The binder covers an exposed strand of the target, a Rad60/SUMO-like domain-containing protein from the IRL clade, along with the neighbouring helix and loops. Aromatic and aliphatic side chains line this surface, bordered by lysines, an arginine and several acidic residues. The 63-residue minibinder lays a short strand alongside the target's and brings its second helix up beside it.

Target sequence: MSNMASNDDKLASKGKSLVKAEDDGIVYVKISIKGLDGRELFFKVNQDKFLVRAFKKYCEEMELEYHTMQFLLDDGQRIRGEHQTPKMLNVENGAEITAANPQTGGGGPTL

Starting binder: PSIREIARRWVDAYEAEGENLEPLDYIPVPPGSGFSRAEIDRFFDEFDRIRFRRIRRARAAAQ

Co-folded model of the target and the binder:
Amino acid sequence: MSNMASNDDKLASKGKSLVKAEDDGIVYVKISIKGLDGRELFFKVNQDKFLVRAFKKYCEEMELEYHTMQFLLDDGQRIRGEHQTPKMLNVENGAEITAANPQTGGGGPTL
Amino acid sequence: PSIREIARRWVDAYEAEGENLEPLDYIPVPPGSGFSRAEIDRFFDEFDRIRFRRIRRARAAAQ
């Protein structure tokens, strides 16, 4: 007799969509940026914000010119910091971004 | 100085530069700190603890 109401348990059994919001309602991702010289800076970044501000901060701290730098994923893919967020790139905690200067990457001093 | 005290100095520096504590675009670890991975995680945790306490105080004061 009650077989036609069997779908009621679906509503009671659905799990909550897990969103681990901080008090500000934002999900952050932990990353590092490492230059070819081995200098590394760790960041916690808003997953919904473009990476450009973190890239500029790395350059500021390392005394580099932002516009001369490339930022690369593990697979060598170039990140466009002004247009790409950690979420768009599917970046996870512990990701390492390589900072390279293609104009001076082989231009060390003559020994 | 403890990691908690270093984190407090960083939160203070953010506020002194006029940055909002929410939403926060990014948090760098102090350059040259020499922190291990465990200490980096602790620094971020302490930074957020201090930041969210201040946010809650500010919200309460605005009511």

All structures and changes in binding described here come from computation, not experiment. Each mutant carries one replacement in the template, meaning the best design so far.

## Mutant 1: R59H

Binder R59, near the end of the second helix, has no lasting contact with the target. In the R59H mutant, predicted recognition of the target is essentially intact. Histidine makes no lasting contact either, which probably explains the indifference. The template keeps arginine.

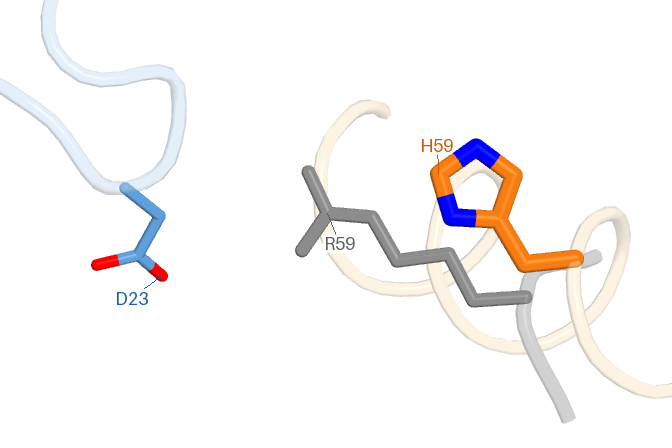
R59H near target D23, with the old side chain gray, the new one orange and target residues blue. Each close-up shows one of several predicted models, with close polar atoms joined by dashes; the discussion ignores those that don't recur across predictions.

## Mutant 2: I40F

Binder I40, in the second helix, rests against target F42. With I40F, modelled binding suffers. Phenylalanine still meets F42, but binder L24 loses its packing against target Y28. The larger ring may shift how the binder sits, and I40 stays.

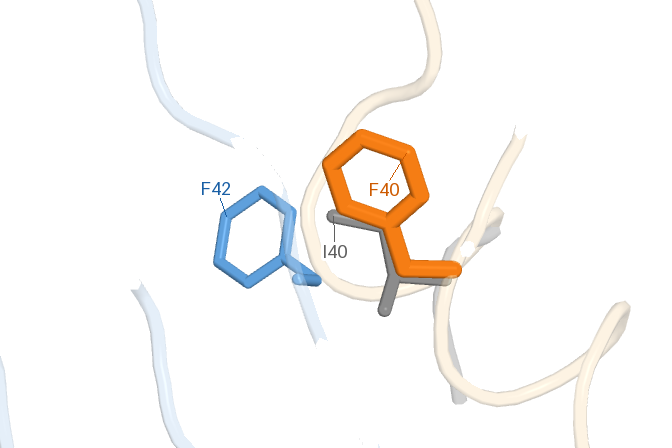
I40F beside target F42.

## Mutant 3: V29L

Just past the binder's strand, V29 pairs its backbone with target F42 and lies against that residue. It would seem that V29L leaves predicted affinity lower. Leucine preserves both interactions and binder F44 now touches F42, but the salt bridge from binder E19 to target R53 disappears. Valine, compact and β-branched, may better suit the extended backbone, and it is retained.

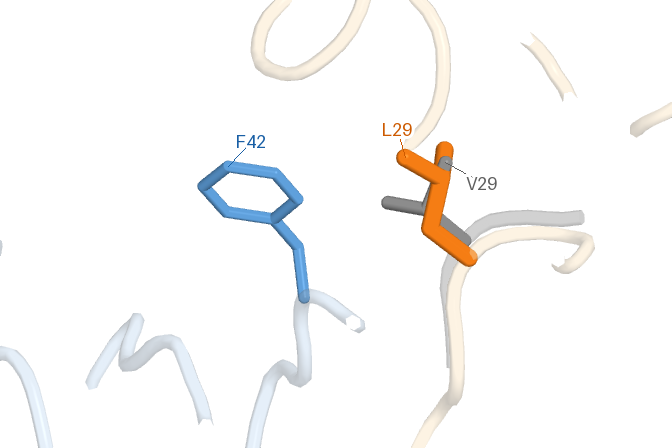
V29L beside target F42.

## Mutant 4: V29R

Arginine now replaces the same valine on target F42. Once V29R is introduced, the computed interaction weakens sharply. No reliable arrangement of the complex emerges, so new contacts cannot be assigned. A long, charged side chain is plausibly a poor substitute for a small hydrophobic one here.

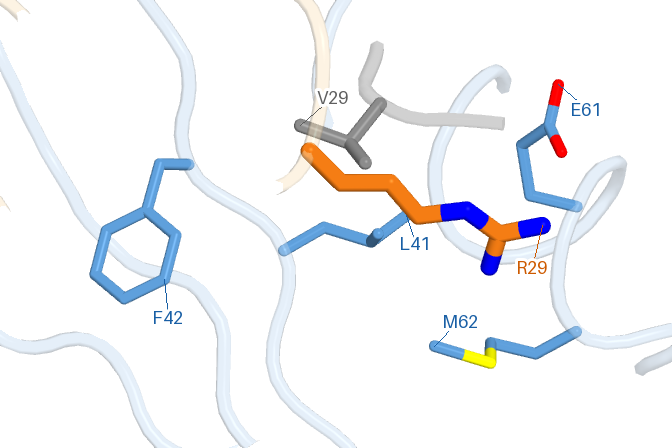
V29R with target L41, F42, E61 and M62.

## Mutant 5: D48Y

Binder D48, in the second helix, forms a salt bridge with target K44 while lying near the like-charged target E22. If D48Y goes ahead, the template is expected to remain much the better binder. The mutant's placement is uncertain. Tyrosine cannot form the salt bridge, and its bulk may add to the cost.

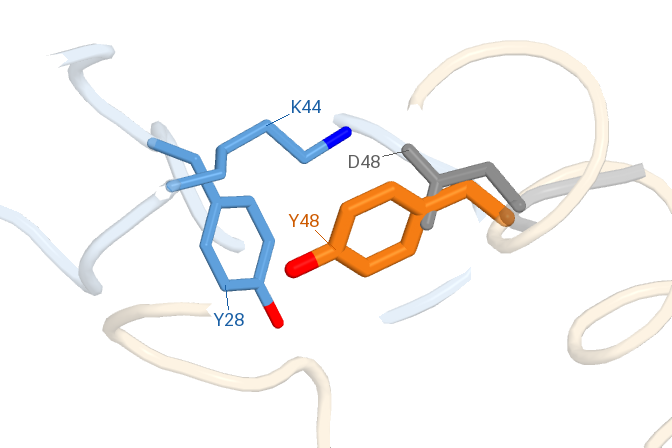
D48Y, laid onto the template's pose, with target Y28 and K44.

## Mutant 6: D25Y

In the loop before the binder's strand, D25 pairs its backbone with target N46, lies against target K49 and R53, and forms a salt bridge with the latter. Were the binder to take on D25Y, the predicted result would be a loss of binding. The model settles on no dependable complex. The ring may be too large for this spot, and the template is unchanged.

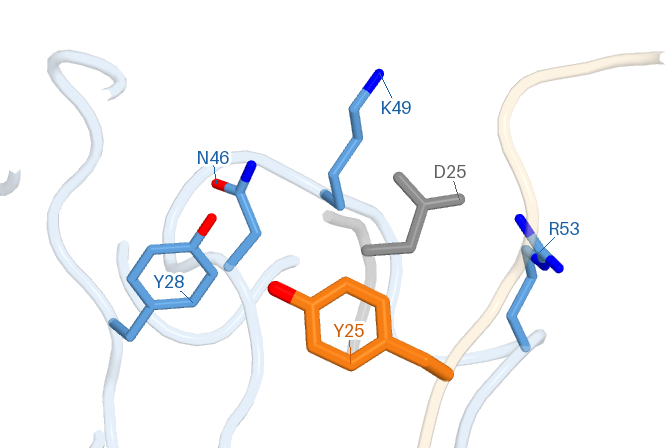
D25Y, laid onto the template's pose, with target Y28, N46, K49 and R53.

## Mutant 7: V29F

Phenylalanine takes the place of binder V29, the backbone and packing partner of target F42. In the V29F mutant, predicted recognition is far poorer, with no trustworthy binding geometry. Leucine, arginine and phenylalanine are all larger than valine and lack its β-branch, so size and shape appear to matter more than hydrophobicity alone.

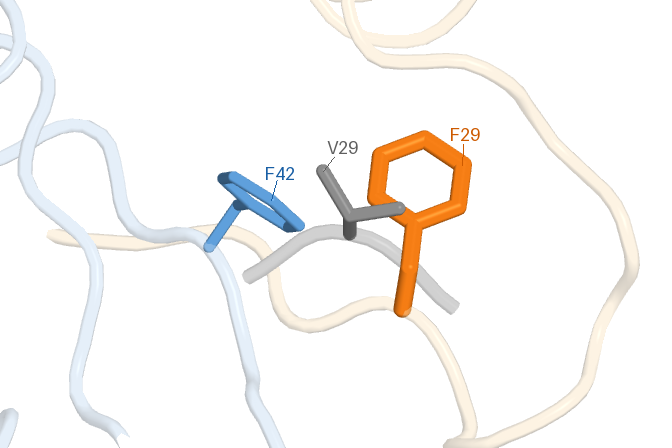
V29F beside target F42.

## Mutant 8: D48E

This replacement lengthens binder D48, the salt-bridge partner of target K44, by a methylene group. Modelled binding suffers, and the complex is too uncertain to read contacts from. Taken with the larger loss for tyrosine, this suggests that both the charge and the short reach of aspartate count. D48 stays.

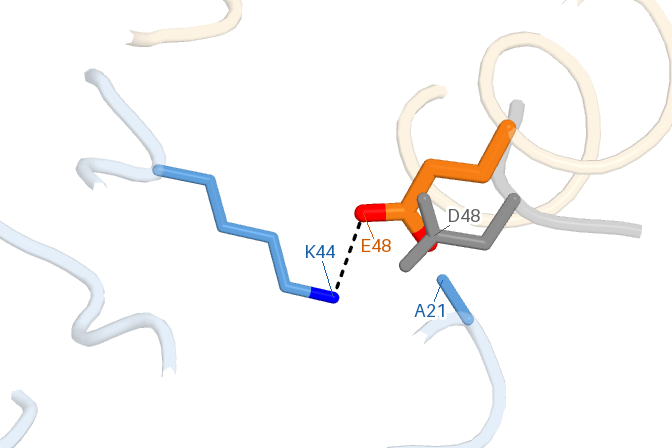
D48E with target A21 and K44.

## Mutant 9: F44M

From the second helix, binder F44 presses against target K30, F43 and K44. F44M would seem to leave predicted affinity lower. No convincing docked structure results. Flexible methionine may cover the lysines' hydrocarbon stems less well than a flat ring does, and phenylalanine is kept.

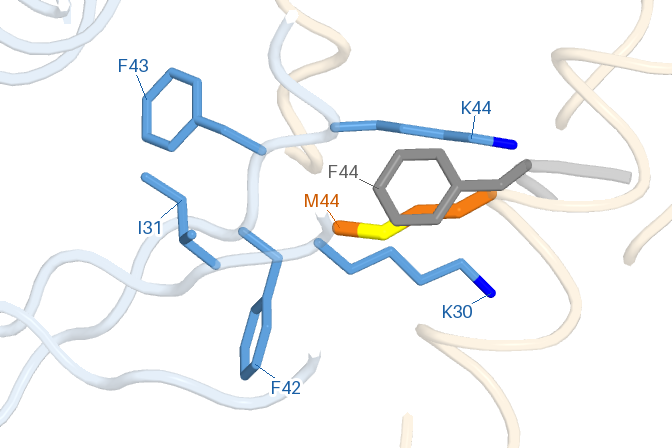
F44M with target K30, I31, F42, F43 and K44.

## Mutant 10: D25N

Asparagine replaces binder D25, which meets target N46 and K49 and pairs its charge with target R53. Once D25N is introduced, the computed interaction strengthens. N25 keeps the backbone bond and the packing but gives up the salt bridge, while binder D48 is no longer close to target E22. These contacts do not clearly explain the gain, though the comparison with tyrosine suggests that compact shape matters more here than charge. This mutant becomes the template.

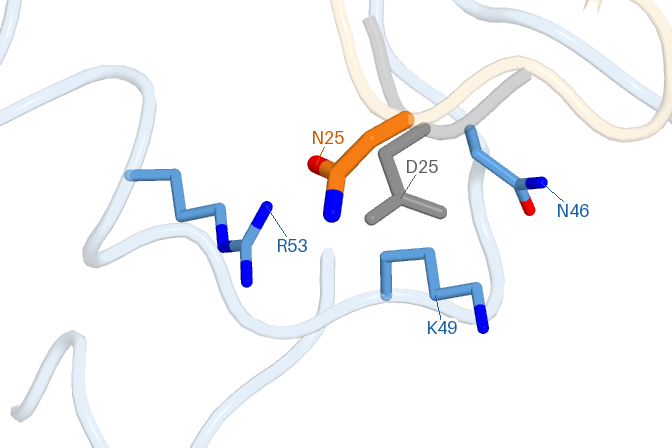
D25N, with the old binder laid onto the new pose, beside target N46, K49 and R53.

## Mutant 11: F44Y

This replacement adds a hydroxyl to binder F44, the ring against target K30, F43 and K44. If F44Y goes ahead, the D25N template is predicted to be by far the better binder. The mutant cannot be placed with confidence. The hydroxyl may be hard to accommodate in this template, which retains F44.

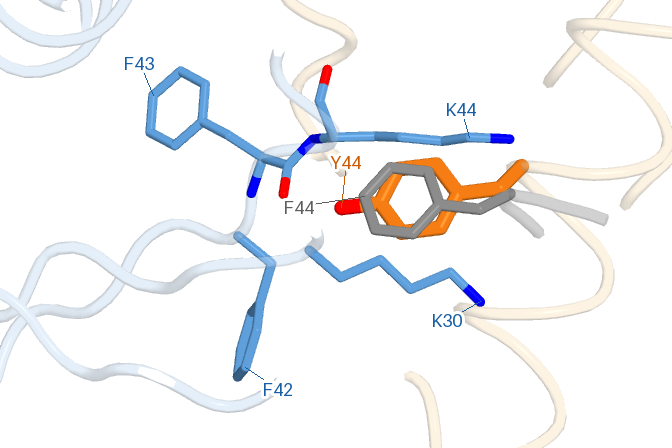
F44Y with target K30, F42, F43 and K44.

## Mutant 12: L24M

The binder's loop residue L24 leans on target Y28 and makes backbone hydrogen bonds to target Y28 and N46. Were the binder to adopt L24M, a loss of binding would be expected. Methionine keeps the bond to N46 but loses hold of Y28, and binder D48 again approaches target E22. Branched leucine probably steadies the loop better, and it stays.

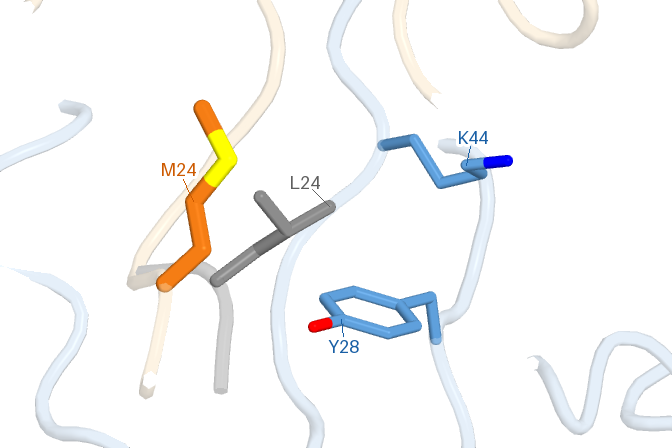
L24M with target Y28 and K44.

## Mutant 13: P28V

P28, within the binder's strand, contacts target F43 and K57. In the P28V mutant, predicted recognition is far better. Valine keeps those contacts and reaches target L41, while binder R51 gains a hydrogen bond to target Y28. The gain comes even though binder D48 returns to the vicinity of target E22. Valine favors strand geometry far more than proline does, so a better backbone and wider hydrophobic contact probably both contribute. P28V joins D25N in the template.

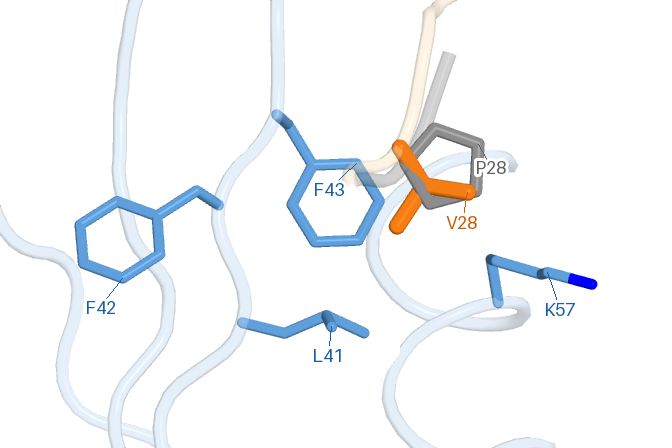
P28V with target L41, F42, F43 and K57.

## Mutant 14: P23N

The binder's loop residue P23 lies against target K49. With P23N, modelled binding improves. Asparagine touches target I26 instead, while binder V28 loses contact with target K57 and binder R51 loses its bond to target Y28. The contacts alone do not account for the gain; a less constrained loop may settle more comfortably. P23N is carried forward.

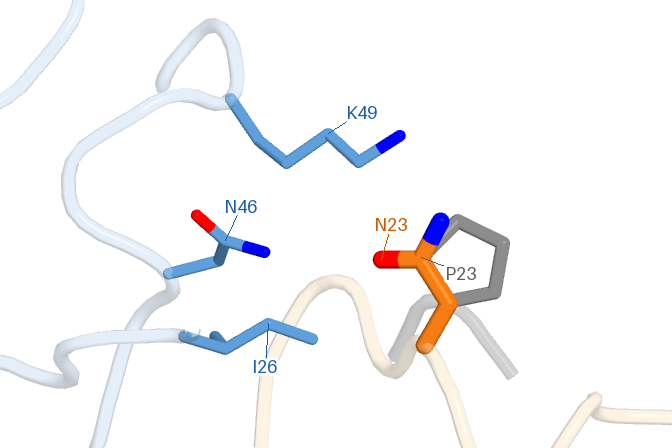
P23N with target I26, N46 and K49.

## Mutant 15: F44Y

Binder F44, still against target K30, F43 and K44, again becomes tyrosine, now alongside V28 and N23. This time F44Y seems to leave predicted affinity about where it was. Y44 preserves the packing and hydrogen-bonds to the backbone of target F43 and K44. Those bonds may just repay the cost of burying a hydroxyl. The contrast with mutant 11 suggests that tolerance depends on P28V, P23N or both. The template keeps phenylalanine.

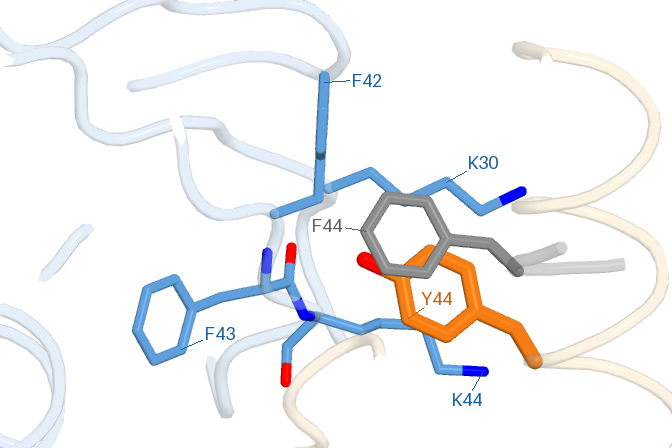
F44Y in the later template, with target K30, F42, F43 and K44.

## Mutant 16: Y26W

Y26, in the binder's strand, nestles among target F43, V45, R53, A54 and K57. Once Y26W is introduced, the computed interaction weakens greatly. Tryptophan loses F43 and A54, and binder N25 parts from target K49. The indole is probably too broad to sit as deeply in this groove between strand and helix, so Y26 remains.

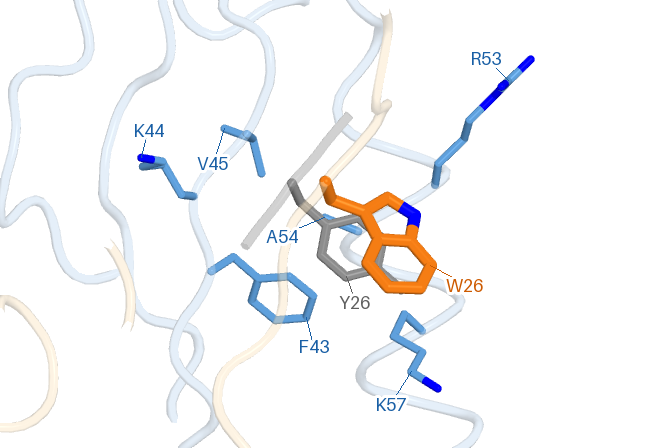
Y26W with target F43, K44, V45, R53, A54 and K57.

## What the target asks of a binder

The best design combines D25N, P28V and P23N. It is predicted to bind far better than the starting binder, with a confidently modelled interface.

Final binder: PSIREIARRWVDAYEAEGENLENLNYIVVPPGSGFSRAEIDRFFDEFDRIRFRRIRRARAAAQ

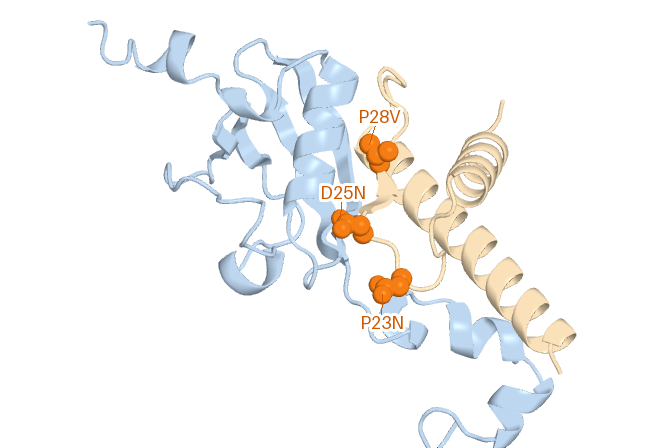
The final complex, with the target pale blue, the binder pale orange and the side chains that differ from the start as orange spheres.

The predictions favor an extended segment in which binder N25, I27 and V29 pair their backbones with target N46, K44 and F42. Along it, they prefer tyrosine at binder position 26 for the groove, valine at 28 against target L41 and F43, and valine at 29 on target F42. In the preceding loop they favor small, neutral asparagines at 23 and 25, with leucine kept at 24.

On the binder's second helix, they favor isoleucine at 40, a phenylalanine ring at 44 (or tyrosine, in the later template only) and short, acidic aspartate at 48 facing target K44. Binder P31 against target L41 and E61, D41 paired with target K30, and F52 against target D23 and D24 also contribute contacts, though none is varied here.

The predictions argue against bulkier side chains at binder positions 25, 26, 29, 40 and 48, flexible methionine at 24 or 44, and proline at 23 or 28. On this surface, they appear to reward close fit and a suitable backbone more than added size.